Minibinder variants against a Thermoprotei transcription elongation factor

Target, a transcription elongation factor from Thermoprotei (possibly one domain of it): MGRRKKRRKIQKRVVRIPSVFQCPNCGSVSLSVEFSKADEPGYKTARISCGRCGLRAEYPSPVPDLYQAVDVYNKFIDLFEEGRIQVTFEKPSTGEGAAEEAGESGEGS

Starting minibinder, 64 residues: SVEELELLKIQFEIMIEIKKEMLKEYRGGEEYEILLELYRSNKRNLRRLKRRIRRMKRRMRENQ

Predicted complex (target, then binder):
């Protein structure tokens, strides 16, 4: 028997669904995917960002709720390598220059 | 680093197993086809990650 640890099947918390991935631009494991509710039921939008180099991208279409962060990441990598996704670079919030906070008032939602 | 990539590899393997179990529960249809596509995409990228890790480990051994 020994310490075979891990007869625990896939338990939701222990599985540790991956949420941070290797950024294809800077190579650090600092890329994250965030989901937001889409207007269409059963779908969500995904945004990709790197906390190290500031890479930002929006996944080009809403994805079904079945998608997880790793699924978006894998497809983003394919698009990124093919040059088929637009990315931008924004400085991560540095904690300085709070002058930008102005306003985001474009109320549309 | 190789250690960070090894952790990612383990996490990807776990997610692939979860999708494999979910595929057993769906009986075709749209959700099944979506899961199947994701499963295949994840496997392809896992193979790439494994190969990268293996190559890095080999180079580290030969240079140490």
């Amino acid at each position: 028997m020994g310490r075979r640890k891990k007869r625990r099947k896939i338990q939701k918390r222990v599985v540790r669904i991956p949420s941070v991935f290797q950024c294809p631009n800077c190579g650090s494991v600092s890329l994250s995917v965030e989901f937001s509710k889409a207007d269409e039921p059963g779908y969500k939008t995904a945004r990709i960002s790197c906390g190290r180099c500031g890479l930002r991208a929006e996944y080009p279409s809403p994805v079904p709720d079945l998608y997880q962060a790793v699924d978006v990441y894998n497809k983003f990598i394919d698009l990124f390598e093919e040059g088929r996704i637009q990315v931008t670079f924004e400085k991560p919030s540095t904690g300085e220059g709070a002058a930008e906070e102005a306003g985001e008032s474009g109320e549309g939602s | 680093s190789v250690e960070e990539l090894e952790l990612l590899k383990i996490q990807f393997e776990i997610m692939i197993e979860i999708k494999k179990e979910m595929l057993k529960e769906y009986r075709g249809g749209e959700e099944y086809e979506i899961l199947l596509e994701l499963y295949r995409s994840n496997k392809r990228n896992l193979r790439r990650l494994k190969r990268r890790i293996r190559r890095m480990k080999r180079r580290m051994r030969e240079n140490q």

The starting binder met the site with two helices. On helix 1, Leu8, Phe12 and Met15 covered a largely hydrophobic patch formed by target Ile17, Pro18, Phe21, Val70 and Tyr73. Helix 2 ran from target loop residues Leu66 and Tyr67 along a polar helical face bearing Asp71, Asn74, Lys75, Asp78 and Glu81.

All structures and binding effects here came from computation rather than experiment. Swaps were made in the binder, and each variant was built on and compared with the reference, the best design up to that point.

Variant 1. Leu5Met/Leu8Lys/Leu38Ile ranked far lower than the starting design and was dropped. Binder Leu5 had rested against target Gln22, Leu8 against target Phe21, and Leu38 against target Tyr67 and Asp71. The variant could not be placed reliably on the target, so its contacts were unknown. A charged lysine beside an aromatic ring, or a β-branched isoleucine in the helix, may have been costly, but no swap was tested alone.

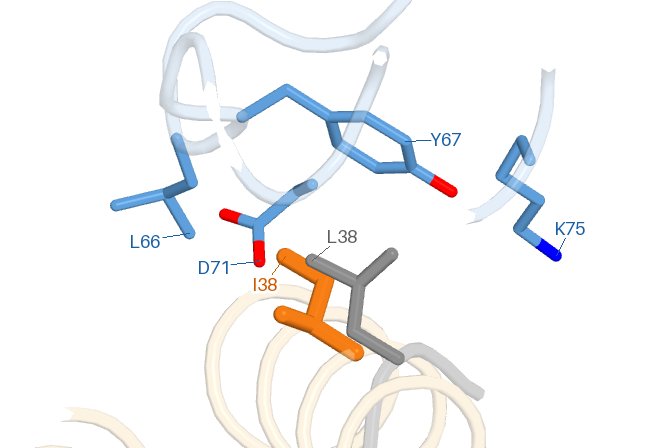
Leu38Ile near target Leu66, Tyr67, Asp71 and Lys75, with the old side chain gray, the new one orange and target residues blue. Throughout, dashed lines are the polar contacts of just the one model drawn; the description keeps to bonds found in a majority of the models.

Variant 2. With Met15Trp, computed binding went up, and this variant became the reference. The methionine on helix 1 had touched target Ile17, Pro18 and Val70. Tryptophan kept Ile17 and Val70 and exchanged Pro18 for target Val14 and Gln68. Binder Ile18 also reached target Val14, while binder Ile34 left target Pro64. The broad indole ring probably filled this hydrophobic patch more fully than a slender methionine.

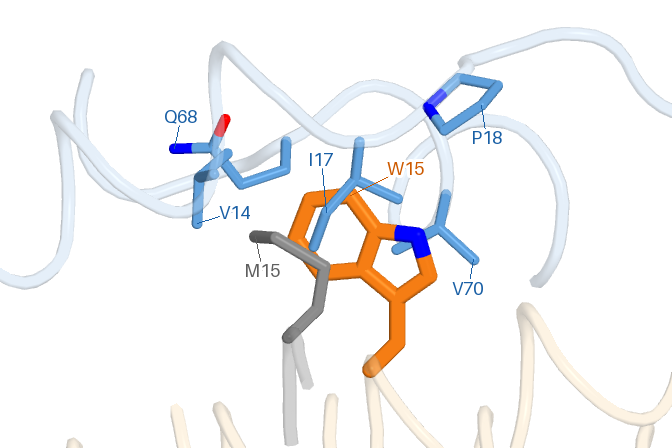
Met15Trp among target Val14, Ile17, Pro18, Gln68 and Val70.

Variant 3. Gln11Asn/Ser41Asp/Asn42Asp was predicted to bind better, and all three swaps were carried forward. Binder Gln11 had only grazed the target, whereas the shorter asparagine lay against target Ile17. On helix 2, Ser41 had also made little contact, and its replacement packed against target Asn74 and formed a salt bridge with target Lys75. Binder position 42 kept its hydrogen bond to target Asn74, and binder Ile18 picked up target Arg13. Both aspartates sat near like charges, Asp41 by target Asp78 and Asp42 by target Asp71. The gains apparently outweighed any repulsion, though each swap's share remained unknown.

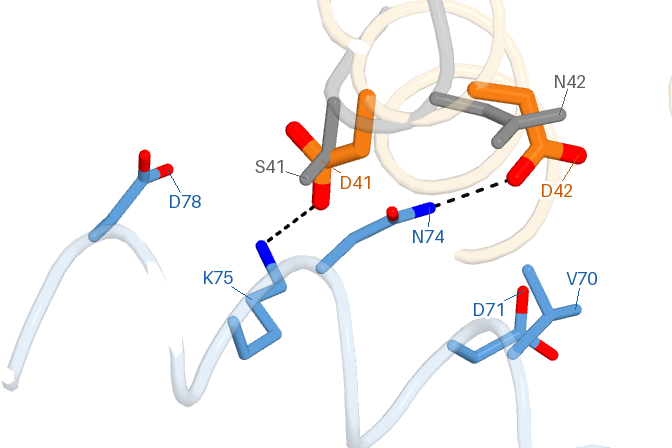
Ser41Asp/Asn42Asp facing target Asp71, Asn74, Lys75 and Asp78.

Variant 4. The modelled interaction got much weaker with Trp15Leu/Leu38Tyr/Arg48Asn, and the reference stayed. In the reference, binder Trp15 covered target Ile17, Phe21 and Val70, binder Leu38 lay on target Tyr67 and Asp71, and binder Arg48 paired with target Asp78. No dependable model of the new complex emerged. Lost hydrophobic surface at 15, crowding at 38 and the missing charge at 48 were all possible causes.

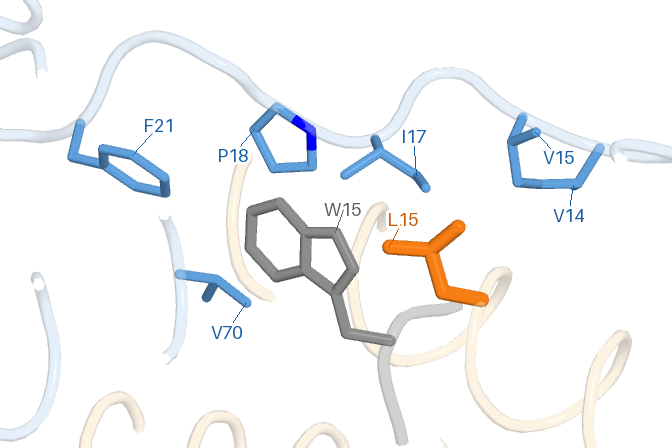
Trp15Leu with target Val14, Ile17, Pro18, Phe21 and Val70.

Variant 5. Ile14Met/Glu37Asp ranked higher and became the reference. Binder position 14 on helix 1 touched target Ile17 both before and after, and position 37 on helix 2 retained its salt bridge to target Lys75. The contacts therefore did not explain the gain. A more flexible hydrophobic side chain or a shorter acid may have fitted the same partner more comfortably.

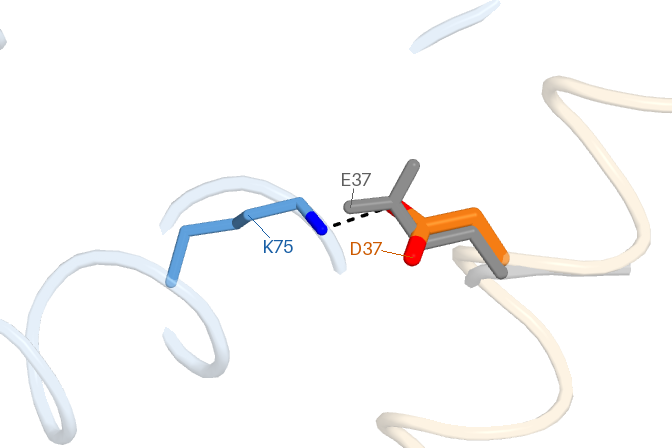
Glu37Asp beside target Lys75.

Variant 6. Arg48Asn/Arg52Thr left computed binding about level and was not kept. These helix 2 arginines had supplied a salt bridge to target Asp78 and a hydrogen bond to target Gln22, respectively, and neither shorter replacement held a lasting contact. Binder Leu8 shifted from target Val29 to Phe21. The lost polar links seemed to contribute little, as often happens when water competes for the same groups.

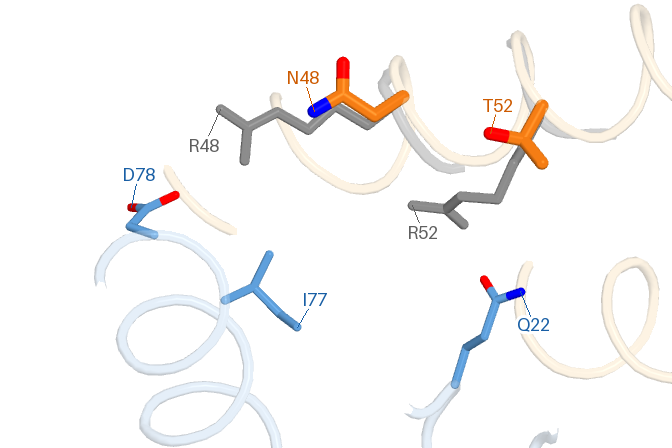
Arg48Asn/Arg52Thr with target Gln22, Ile77 and Asp78.

Variant 7. Asn11Gln/Met14Ile, which restored two starting residues, was predicted to bind worse and was set aside. Binder Gln11 lost the asparagine's packing against target Ile17 and only brushed target Pro18 and Val20, while position 14 still touched Ile17. Binder Trp15 moved from target Phe21 toward Val14 and Gln68, and binder Tyr26 lost target Arg7. This suggested that Asn11, Met14 or both helped seat helix 1.

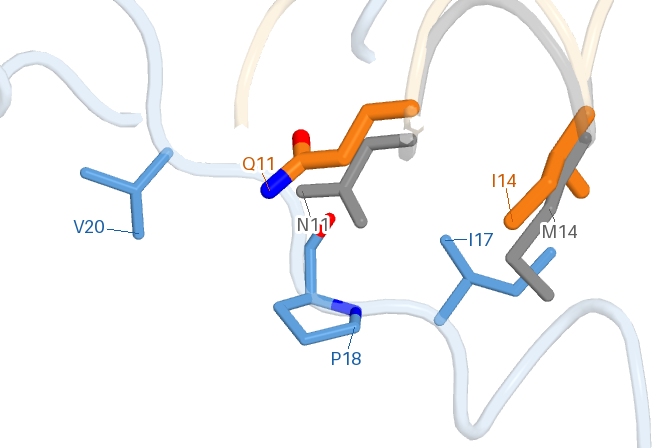
Asn11Gln/Met14Ile near target Ile17, Pro18 and Val20.

Variant 8. Computed binding went down with Glu21Ser, so the glutamate stayed. It had formed a salt bridge from helix 1 to target Arg13, and the short, neutral serine found no stable partner. Packing was also lost between binder Trp15 and target Phe21, binder Met22 and target Ile10, and binder Tyr26 and target Arg7. The charge pair may have helped hold the target's basic N-terminal helix against the binder.

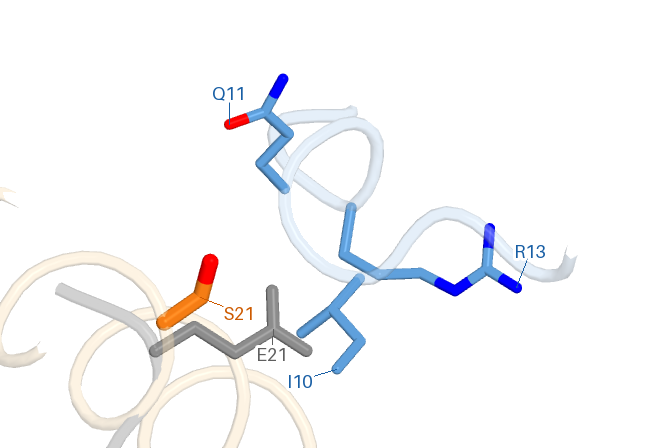
Glu21Ser with target Ile10, Gln11 and Arg13.

Variant 9. Trp15Phe made the modelled interaction much weaker and was discarded. Phenylalanine touched the same target residues as tryptophan, namely Ile17, Phe21 and Val70. Nearby, however, binder Asn11 lost target Ile17, and binder Ile18 lost target Arg13 and Val14. An aromatic ring alone was evidently not enough, and the larger indole probably supported the packing of its neighbours as well.

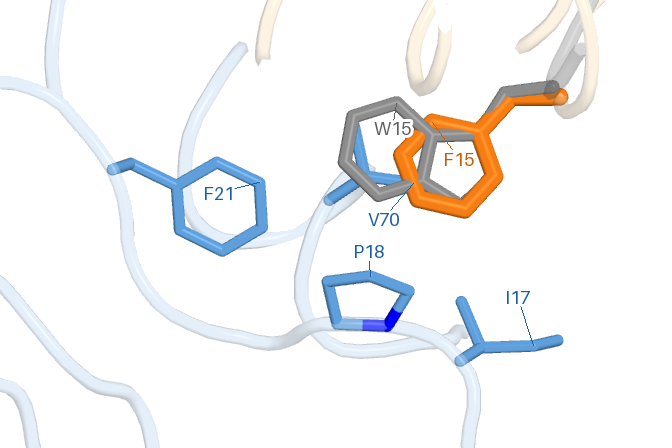
Trp15Phe among target Ile17, Pro18, Phe21 and Val70.

Variant 10. Asn45Met/Arg52Gln made the modelled interaction stronger and became the reference. On helix 2, Met45 gave up the asparagine's hydrogen bond to target Asn74 but still packed there, and it extended to target Ile77. Binder Gln52 preserved the hydrogen bond to target Gln22, and binder Arg48 switched its salt bridge from target Asp78 to Glu81. The added hydrophobic contact was a plausible cause, although neither swap was isolated.

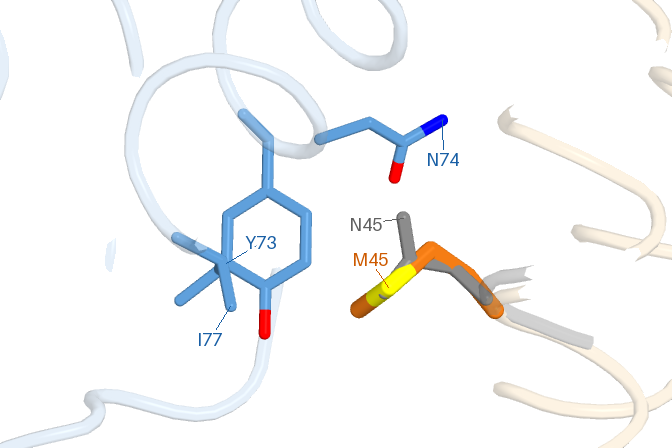
Asn45Met beside target Tyr73, Asn74 and Ile77.

Variant 11. Phe12Tyr/Lys20Arg/Leu35Val ranked about even with the reference, which was retained. Binder Tyr12 kept target Val70 but traded packing against target Tyr73 for a hydrogen bond to target Asn74. Binder position 20 had no persistent contact either way, and the smaller Val35 only skimmed target Leu66, where leucine had packed. Binder Ile18 and Glu21 lost target Arg13, and binder Met22 lost target Ile10. The contacts did not show why these losses cost so little.

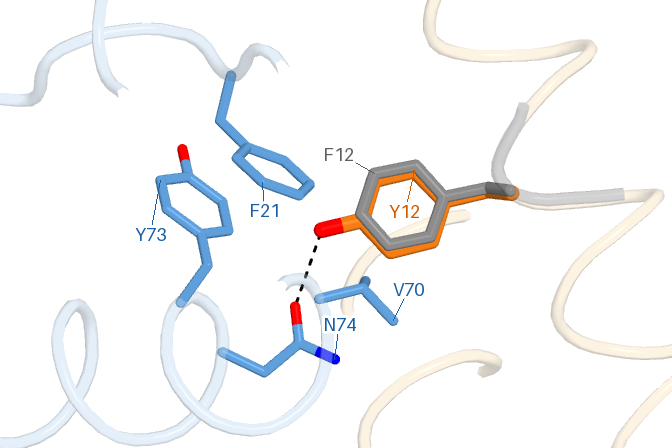
Phe12Tyr with target Phe21, Val70, Tyr73 and Asn74.

Variant 12. Phe12Tyr alone made no clear difference to computed binding and was not adopted. The helix 1 ring again stayed on target Val70, left target Tyr73 and gained the hydrogen bond to target Asn74. Binder Met22 and Tyr26 came away from target Leu66. The new bond may have roughly repaid the lost packing and the cost of removing water from the hydroxyl.

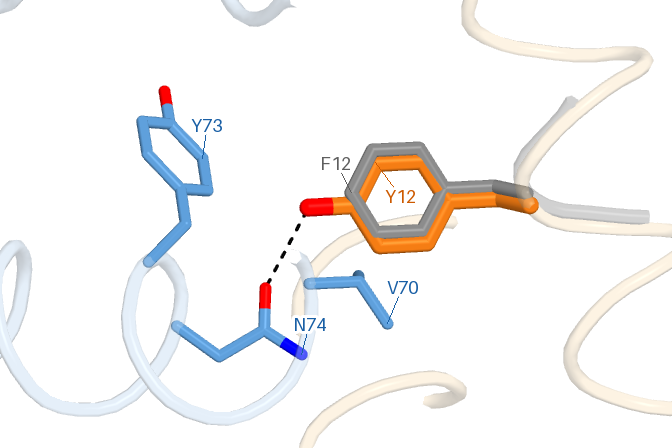
Phe12Tyr near target Val70, Tyr73 and Asn74.

Variant 13. Asn11His was predicted to bind about as well as the reference, which stood. The asparagine had packed against target Ile17 and hydrogen-bonded to the backbone of target Pro18. Histidine packed against both without that bond, and binder Met22 lost target Leu66. Ring contact apparently substituted for the polar link to this target loop.

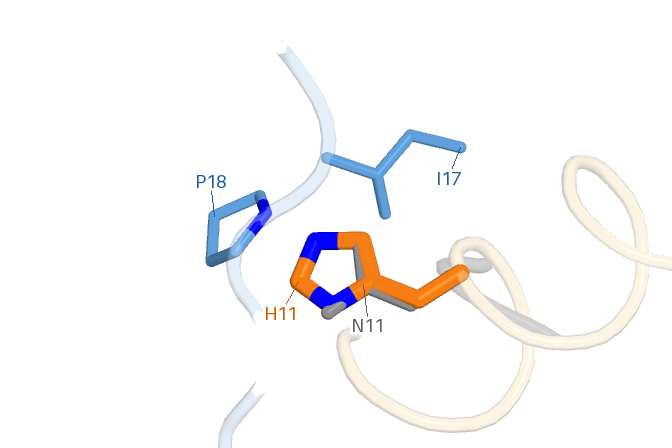
Asn11His beside target Ile17 and Pro18.

Variant 14. With Tyr26Leu the ranking hardly moved, and tyrosine was kept. At the end of helix 1 it had lain against target Arg7 and Leu66, whereas leucine made no consistent contact. Binder Met22 and Leu35 also lost target Leu66, suggesting that this edge of the interface added little.

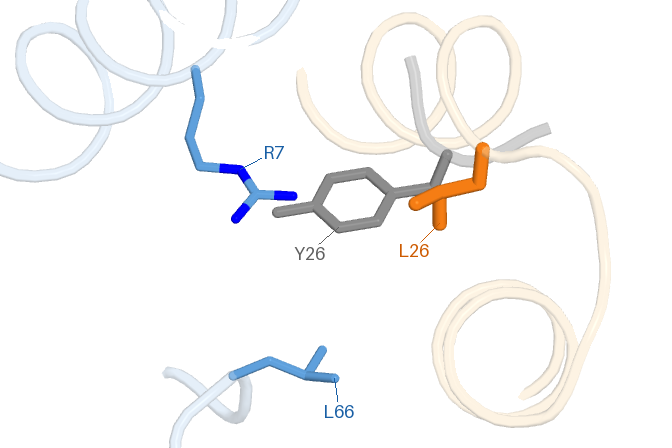
Tyr26Leu with target Arg7 and Leu66.

Variant 15. Glu4Asp/Ile18Gln left the modelled interaction essentially unchanged and was not carried forward. Either acid at binder position 4 touched target Val29. The polar Gln18 gave up isoleucine's packing against target Arg13 and Val14 for glancing contact with target Ile17 and Gln68. Binder Glu21 lost its bridge to target Arg13, and binder Met22 and Glu25 stopped packing against target Ile10 and Lys6, respectively. As in variant 11, the bridge vanished without a clear penalty, so its loss alone could not account for variant 8.

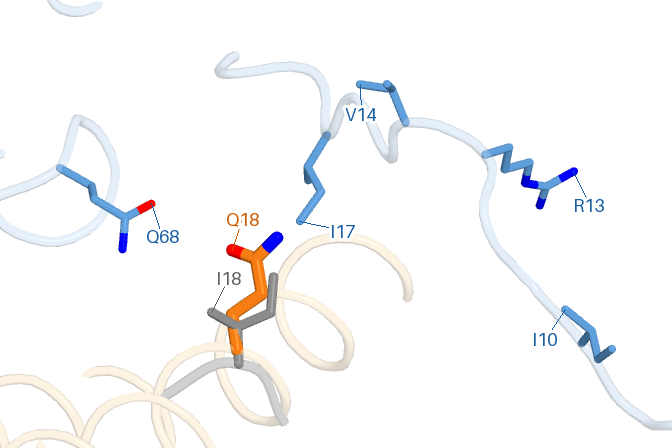
Ile18Gln among target Ile10, Arg13, Val14, Ile17 and Gln68.

Variant 16. Computed binding held roughly steady with Phe12Tyr/Lys43Val, and the reference remained. Binder Tyr12 once more kept target Val70 and exchanged Tyr73 packing for a hydrogen bond to target Asn74. Neither lysine nor valine at position 43 on helix 2 engaged the target steadily, which fitted the neutral result. Binder Glu31 lost its contact with target Leu66.

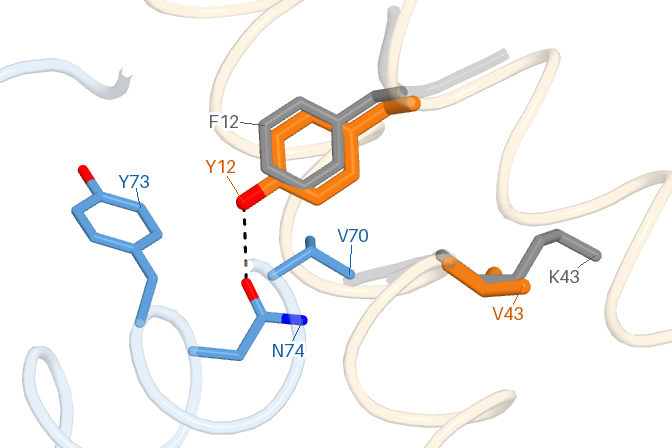
Phe12Tyr/Lys43Val with target Val70, Tyr73 and Asn74.

Variant 17. Glu4Asp/Ile18Gln/Arg27Gly ranked alongside the reference without replacing it. The changes matched variant 15: binder Asp4 stayed on target Val29, binder Gln18 left target Arg13 and Val14, and the same neighbouring contacts fell away. Position 27, in the binder's loop, had no regular target partner as arginine or glycine, so its side chain seemed dispensable here.

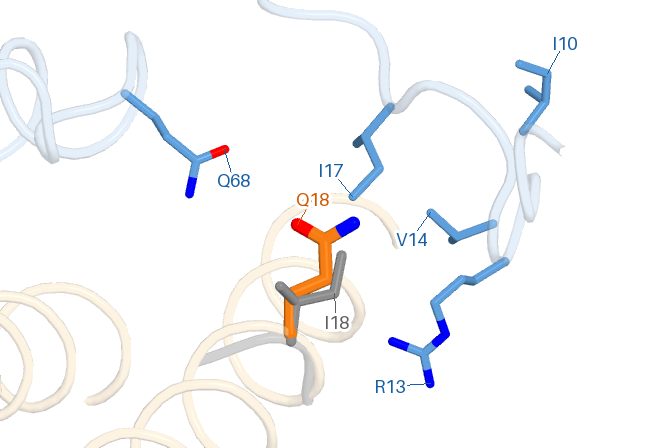
Ile18Gln near target Ile10, Arg13, Val14, Ile17 and Gln68.

Variant 18. Phe12Tyr/Gly28Ser gave about the same predicted binding and was not kept. Binder Tyr12 repeated its trade of target Tyr73 for Asn74, and binder loop position 28 made no lasting contact before or after. Binder Met22, Tyr26 and Glu31 all lost target Leu66, again suggesting a tolerant edge.

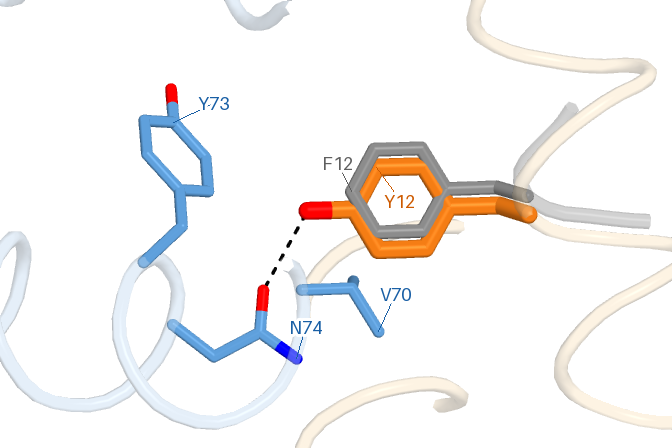
Phe12Tyr beside target Val70, Tyr73 and Asn74.

The best design overall was variant 10, which carried Gln11Asn/Ile14Met/Met15Trp/Glu37Asp/Ser41Asp/Asn42Asp/Asn45Met/Arg52Gln. It ranked far higher than the start, and its interface was predicted with confidence.

Final sequence: SVEELELLKINFEMWIEIKKEMLKEYRGGEEYEILLDLYRDDKRMLRRLKRQIRRMKRRMRENQ

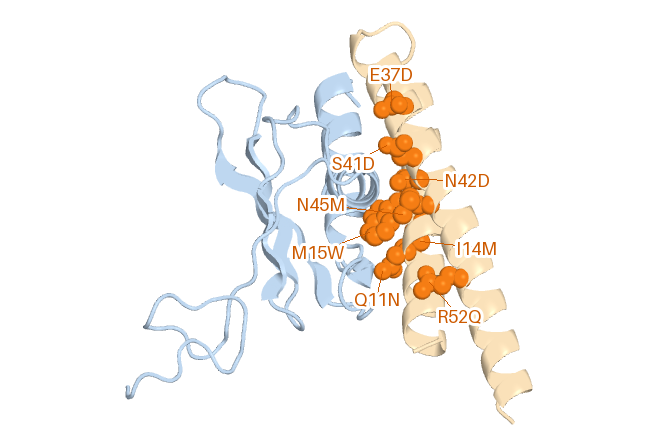
The whole final complex, with the target pale blue, the binder pale orange and side chains that differ from the start as orange spheres.

Against this target, the predictions most clearly favored tryptophan at binder position 15, over target Ile17, Phe21 and Val70. Around it they favored Asn11 and Met14 together against target Ile17, accepted histidine at 11, and took either phenylalanine or tyrosine at 12. Glutamate at binder position 21, opposite target Arg13, was preferred to serine, though the reason was uncertain.

On helix 2, the favored design placed aspartates at 37 and 41 near target Lys75, a hydrogen-bonding side chain at 42 toward target Asn74, and methionine at 45 reaching target Ile77. That evidence came only from combined swaps. The predictions were tolerant of the changes tried at binder positions 4, 18, 26 to 28 and 52.

The clearest thing to avoid was a smaller side chain at binder position 15, even an aromatic one. The predictions also gave reason for caution about a charge at 8 or replacing binder Leu38 over target Tyr67 and Asp71, although those swaps appeared only alongside others.